Designing a minibinder for a Thermoprotei CHAD domain-containing protein

How can a small protein grip a surface where greasy and charged side chains lie side by side? This helical site on a CHAD domain-containing protein from Thermoprotei mixes aliphatic and aromatic residues with acids and arginines. A binder must cover nonpolar surface without stranding charges away from water.

The target: MPELSDVSTLFRDLENNVLRRDRISRRLRHLYQRASKDEDYTAIVEHVKSLRASRRALLRVLRELRKVELYGEYVDLVETIVGYVYAVGIHIEKELLAAVSEVLEKGRSTKEYVDEIRKVDMAELEELTRELESTLKAIKARAQS

The starting binder, 71 residues long: SLEELREKFKAIYEFLQEQGEAFEAEKRRLEEAGAPPEAIRELRRKYSRIFDKELREESKVLEQIAEEEAR

Predicted complex (target, then binder):
Amino acid sequence: MPELSDVSTLFRDLENNVLRRDRISRRLRHLYQRASKDEDYTAIVEHVKSLRASRRALLRVLRELRKVELYGEYVDLVETIVGYVYAVGIHIEKELLAAVSEVLEKGRSTKEYVDEIRKVDMAELEELTRELESTLKAIKARAQS
Amino acid sequence: SLEELREKFKAIYEFLQEQGEAFEAEKRRLEEAGAPPEAIRELRRKYSRIFDKELREESKVLEQIAEEEAR
């Protein structure tokens, strides 16, 4: 059968991914501000991995959204939510990862993850930034037509 | 309505964007002045309280949008 994702399903996926990403970010901020034991540093690493999975899921949703024509209220809703992630979410995550990296350098068993964050997570944030920008431009271009 | 919820979501996002720009400008000034890492950490703590409060409100509005769209 053809893979026709309806706009309502993709919109729900977008919302769920943004909500999950924000929840993980809040947990991670709480963790790094209070970290003092080795188990705290391990928990931080696990949440960085969860945030990475969330980012990759969001990338997939954005790519699917570009394949469909938005209609009705979805045009403005998607533009607003994607705009939020682009203008606010990206900067928040960059600062979060920088703060987390400083904390992980203190851990005996977690210092190796600092290089991984720089090489993987920061690069993926640049990719996400480009995908968000492309999605917004596509939505705005159609609205201008 | 979805439009009222979208407008509320956007108003919070615009405030967060303004705060993010203020944070980045202050951080850049400190970095150019050669400020120690402690100054950057203190700046992050200050803005973290603002971001945490408003991001929680954004999430609540997004949940309301999800509920209203599902009707």

All structures and outcomes here are computed predictions, not measurements. Each step alters the incumbent, the best design so far. Substituted residues belong to the binder, and the partners they touch belong to the target.

1. Which way does affinity move with K27->F + L55->E + E58->K + S59->V? On binder helix 1, K27 pairs with E95; on helix 2, L55 touches Y84 and I92, E58 touches Y84, and S59 hydrogen-bonds to R26. Predicted affinity falls steeply. No reliable pose emerges, so charge beside nonpolar surface and the loss of polar partners are only possible explanations.

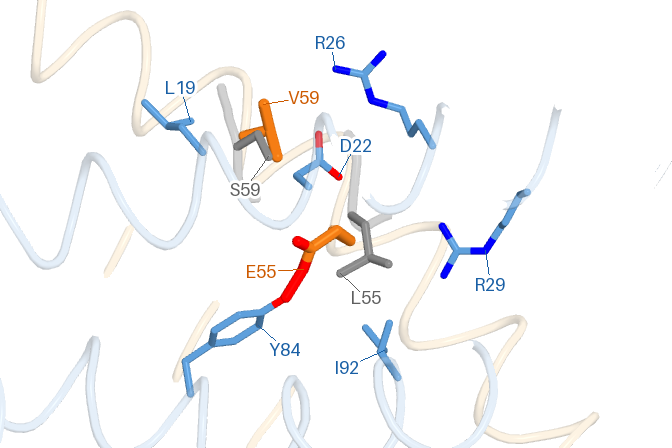
L55->E + S59->V near target L19, R26, Y84 and I92, with old side chains gray, new ones orange and target residues blue. The close-ups each come from a single predicted structure, whose polar contacts are dashed; a bond that most other predictions lack is treated as absent in the text.

2. Should I worry about R6->N + Q17->F + D52->W + E69->V, when R6 lies across D76, L77 and T80, Q17 touches A87, and D52 and E69 pair with R29 and R12? Yes, binding is predicted to worsen. N6 keeps a hydrogen bond to T80 and W52 gains packing, but both salt bridges disappear, which may outweigh that gain.

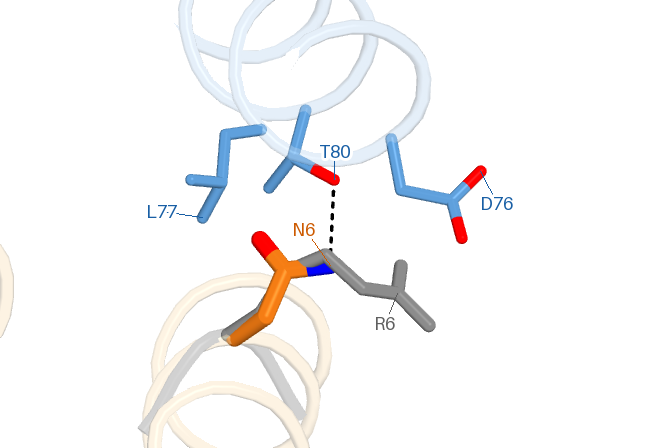
R6->N with target D76, L77 and T80.

3. Is K10->Y + F23->N + L62->I + A66->L deleterious, given that K10 grazes T80, F23 touches E95, L62 nestles among E15, V18, L19 and I81, and the A66 backbone hydrogen-bonds to E15? Yes, severely so in the prediction. The binder docks differently, with I62 against T80 and G83, and L66 against L136. The new shapes may not fit the original arrangement.

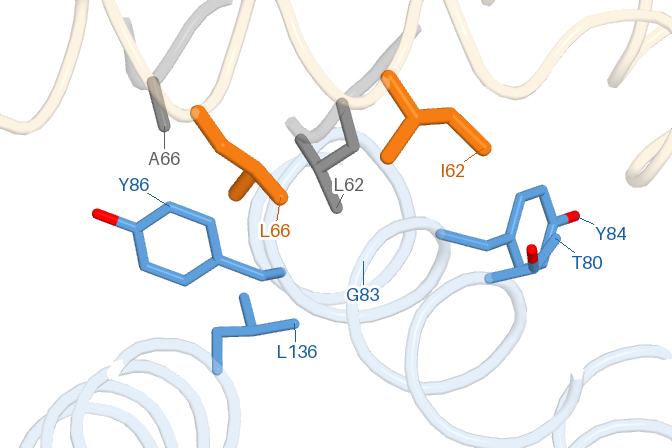
L62->I + A66->L near target T80, G83 and L136, with the old binder overlaid on the new pose.

4. Where does affinity go with E24->N + S48->L, when E24 sits near the like-charged E95 and S48 skims R29, Y32 and Q33? Far downward, by prediction. L48 gains packing against R29, Y32, E95 and L96, but binder R6 loses its hydrogen bond to T80 and binder L55 leaves Y84. Added bulk may disturb the fit elsewhere.

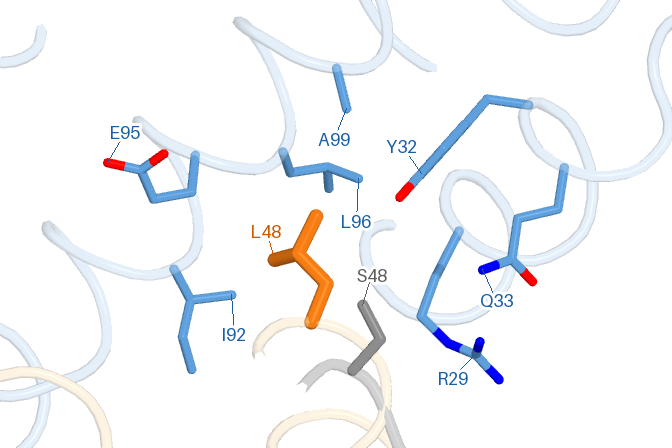
S48->L among target R29, Y32, E95 and L96.

5. Might L16->Q + R41->K + F51->A + E69->R wreck binding? L16 touches V88, R41 pairs with E102, F51 has no stable partner, and E69 engages S8, F11, R12 and Y74. Yes, binding is expected to worsen greatly, and no dependable pose remains. Repulsion from target R12 and lost nonpolar bulk could both contribute.

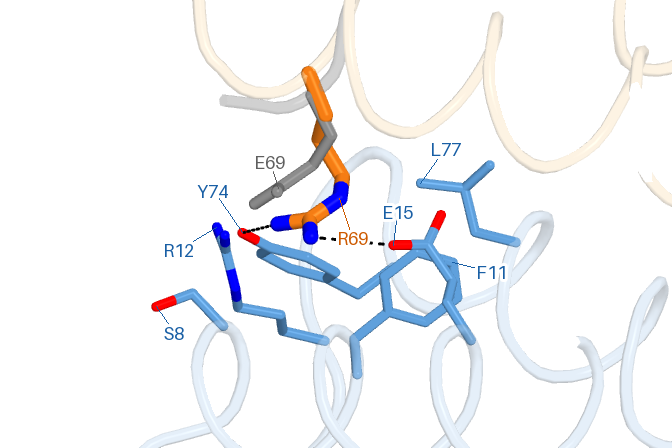
E69->R with target S8, F11, R12 and Y74.

6. Is E3->S + K10->M + Y13->G + R56->Y harmful, where E3 and R56 face the like charges D76 and R26, K10 brushes T80, and Y13 covers G83, Y84 and V88? Yes, the predicted harm is large. The pose shifts, M10 meets D76 and T80, and G13 hardly reaches the target. Losing the ring and putting flexible glycine in helix 1 probably outweigh any relief of repulsion.

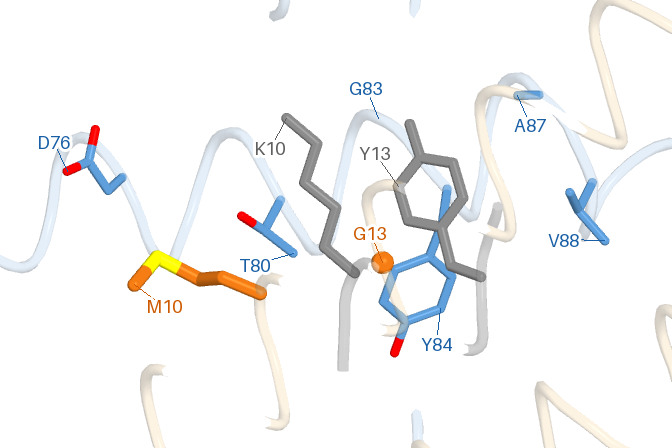
Y13->G + K10->M with target D76, T80, Y84 and V88.

7. Which direction does affinity take with Y13->Q + L62->K, replacing the ring against Y84 and the leucine beside V18, L19 and I81? Sharply downward, as modelled. In a different pose, Q13 touches L77 and K62 pairs with E15. Polar replacements seem poorly suited to the original nonpolar patches.

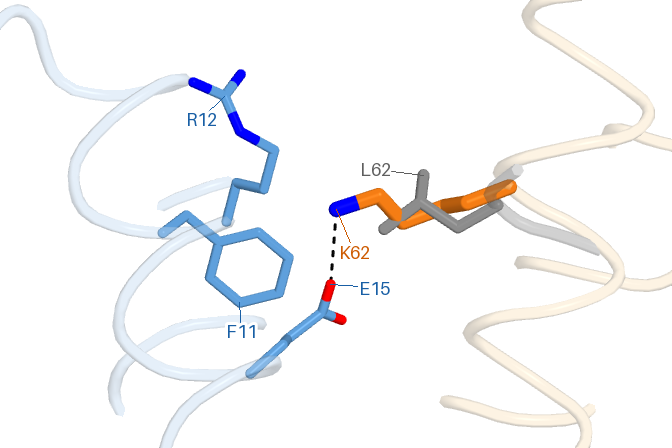
L62->K near target F11, R12 and E15, with the old binder overlaid on the new pose.

8. Is K10->Y + F51->W cause for concern, when K10 only skims T80 and F51 makes no lasting contact? Yes, predicted binding is much weaker. The binder shifts: Y10 meets E15, L77 and I81, W51 meets V88, and binder L2 and R6 lose contacts. Larger rings may favor a poorer alignment.

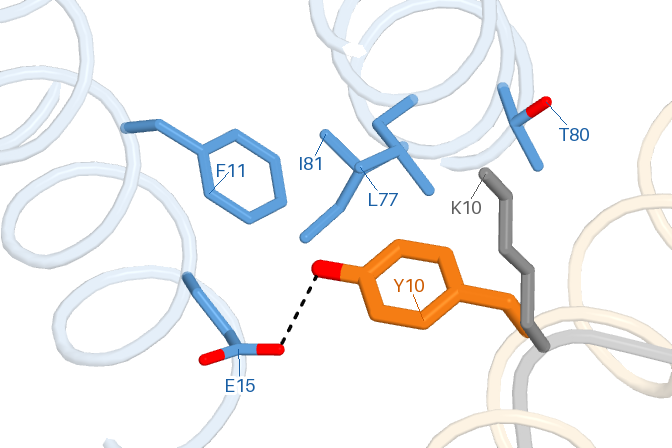
K10->Y near target E15, L77 and I81, with the old binder overlaid on the new pose.

9. Is R6->A + F9->Y + E24->K + K27->R deleterious, with R6 hydrogen-bonded to T80, F9 against T80, I81 and Y84, and E24 and K27 beside E95? Yes, it is predicted to be. Y9 keeps its partners and R27 the salt bridge, while A6 scarcely reaches the target. Shortening the arginine is a plausible cause, though it is not tested alone.

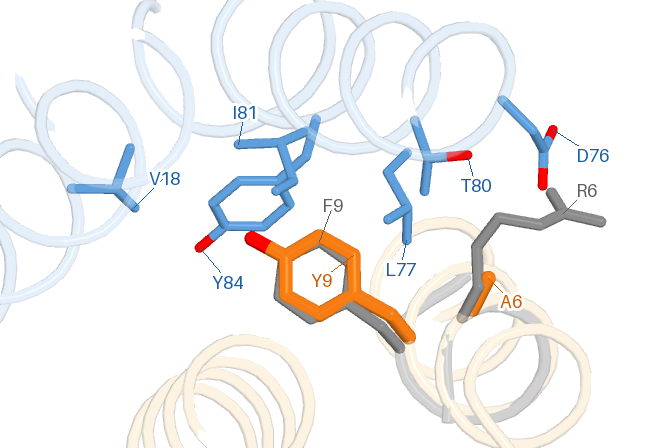
F9->Y + R6->A with target D76, L77, T80, I81 and Y84.

10. How does affinity move with A66->G, at a helix 2 residue whose backbone hydrogen-bonds to E15? Upward, in the prediction, and this becomes the incumbent. The backbone bond persists, and distant binder L2 gains contact with L77. Removing the methyl may let the binder settle, but the local contacts do not explain the gain.

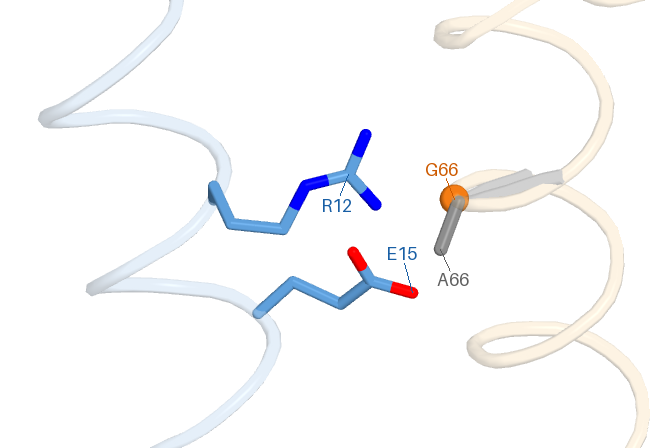
A66->G with target R12 and E15.

11. Should I be wary of L16->R + E63->K, when L16 rests on V88 and E63 on L19? Yes, binding is expected to weaken. The pose changes, leaving R16 just brushing L77 and T80, and K63 without a stable partner. Arginine is probably a poor match for target V88, although the charge reversal may also matter.

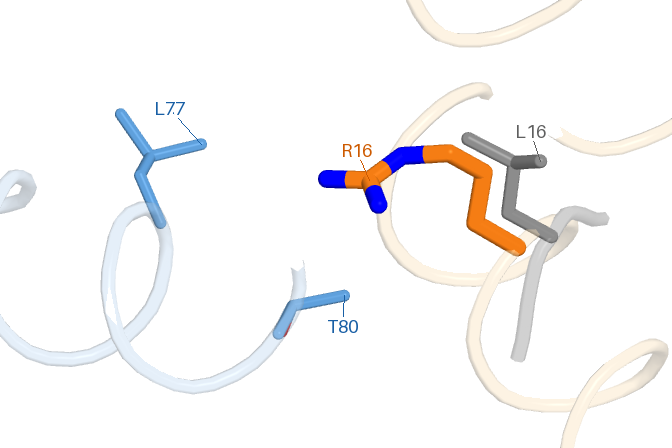
L16->R near target L77 and T80, with the old binder overlaid on the new pose.

12. Is E58->L + S59->N deleterious, given that E58 lies against Y84 and S59 hydrogen-bonds to R26? No; it is predicted to be advantageous, and both substitutions join G66 in the incumbent. L58 stays against Y84, while N59 touches L19 and hydrogen-bonds to both D22 and R26. Leucine plausibly suits the ring better, and an amide can donate to an acid while accepting from an arginine.

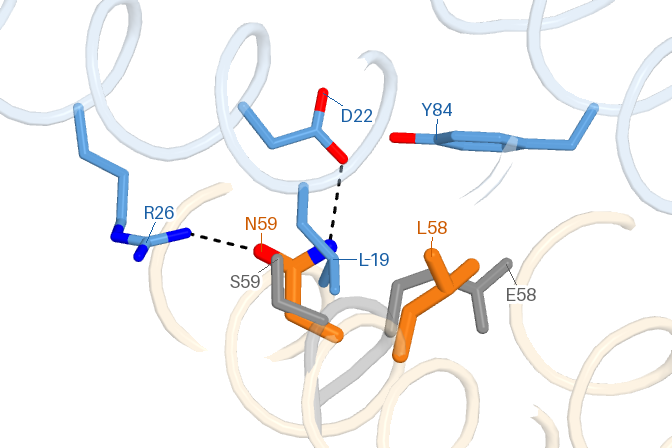
S59->N + E58->L with target L19, D22, R26 and Y84.

13. Which way does affinity go with R6->K + Q17->H + E24->L + L58->R, where R6 spans D76, L77 and T80, Q17 touches A87, E24 neighbors E95, and L58 meets Y84? Steeply downward, as computed, with no trustworthy pose. Lysine's reduced hydrogen-bonding capacity and a positive charge beside target Y84 are possible causes.

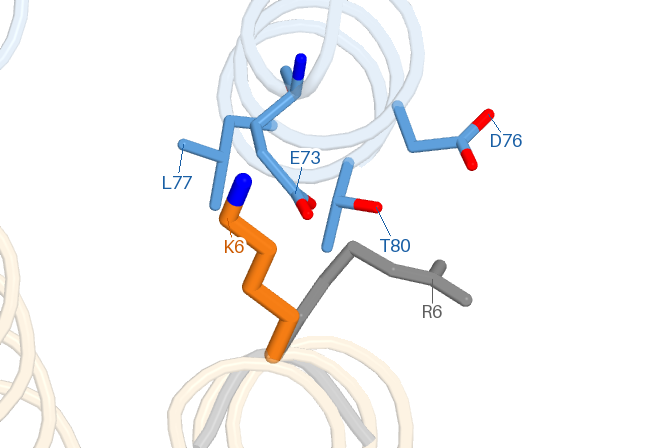
R6->K near target D76, L77 and T80, with the variant overlaid on the earlier design's pose.

14. Should I worry about Q17->A + R41->N + L55->T + E69->V, when Q17 touches A87, R41 now only grazes E102, L55 meets Y84 and I92, and E69 contacts F11 and Y74? No, binding is predicted to strengthen, and all four enter the incumbent. T55 hydrogen-bonds to R26, V69 keeps both aromatic partners, and A17 and N41 make little or no contact. Binder D52 and I65 gain packing on R26 and L77. The new hydrogen bond may help; V69 also appears in the weaker step 2, so its own effect is unclear.

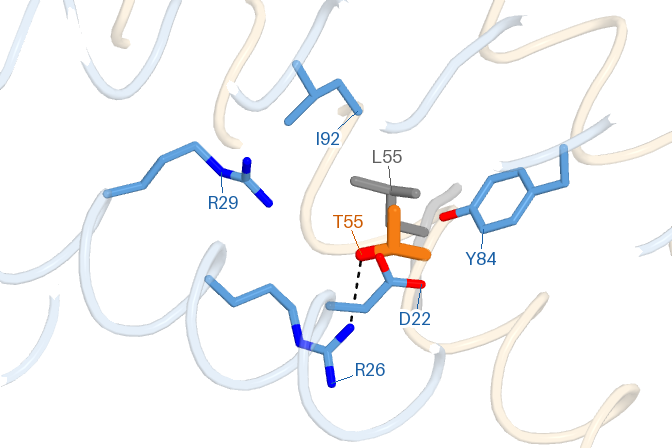
L55->T with target D22, R26, Y84 and I92.

15. Is L62->K alone deleterious, at the leucine seated among E15, V18, L19 and I81? Yes, the predicted loss is large, and no convincing pose survives. Lysine probably pays heavily for bringing charge into this mostly nonpolar patch, which could also help explain step 7.

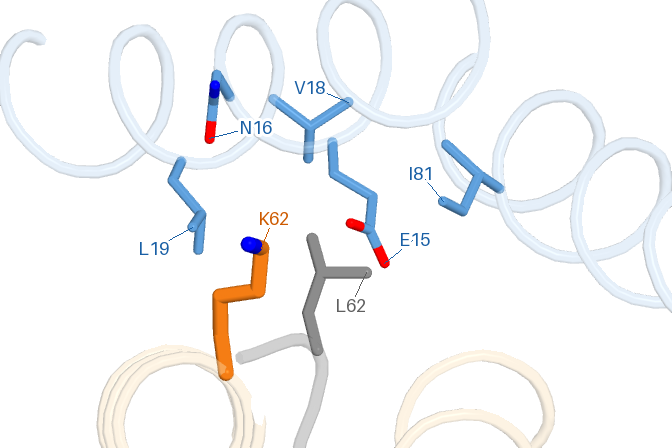
L62->K with target E15, V18, L19 and I81.

16. Where does affinity move with L2->A + L16->E + R44->T + L58->V, when L2 touches E73 and L77, L16 touches V88, R44 pairs with E95 and E102, and L58 touches Y84? Downward, by prediction. E16 and V58 keep their partners, but A2 hardly reaches and T44 disengages. Binder S48 and T55 also lose hydrogen bonds, so lost polar contacts are a likely contributor.

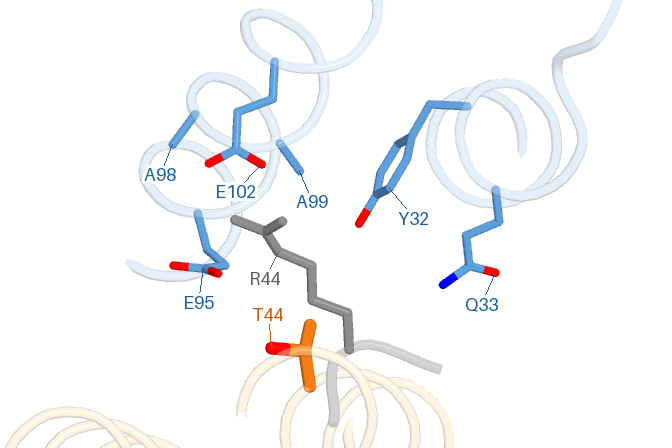
R44->T with target Y32, E95, A99 and E102.

The best design is the incumbent from step 14, carrying Q17->A + R41->N + L55->T + E58->L + S59->N + A66->G + E69->V. It is predicted to bind far better than the start, with a confidently modelled interface.

Its sequence: SLEELREKFKAIYEFLAEQGEAFEAEKRRLEEAGAPPEAINELRRKYSRIFDKETRELNKVLEQIGEEVAR

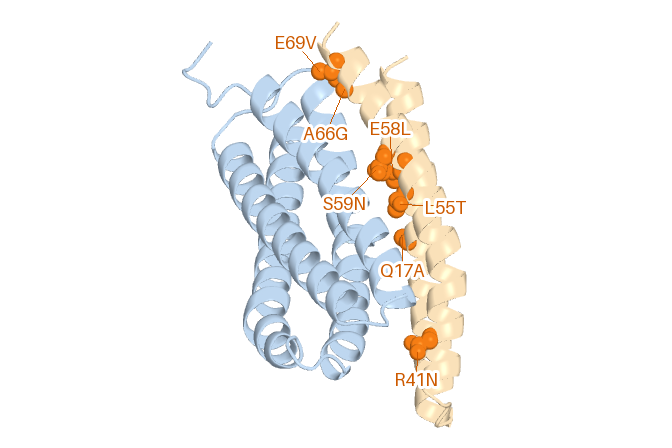
The final complex, with the target pale blue, the binder pale orange and side chains that differ from the start as orange spheres.

What does this target want from a binder? The predictions favor a nonpolar center: aromatic F9 and Y13 along target T80 and Y84, with binder leucines at 16, 58 and 62 covering target V88, Y84 and the patch around L19. Around it they favor matched polar groups: binder R6 with target T80, K27 and R44 with the acidic patch at E95, D52 with R29, T55 with R26, and N59 with D22 and R26. Glycine is preferred to alanine at binder position 66. Only positions 62 and 66 are tested alone, so the other preferences are inferences.

The predictions disfavor lysine at binder position 62, polar or charged replacements at 16, removing the ring at 13, shortening the arginines at 6 and 44, and adding bulk at 10, 48 or 51, even where that bulk makes new contacts.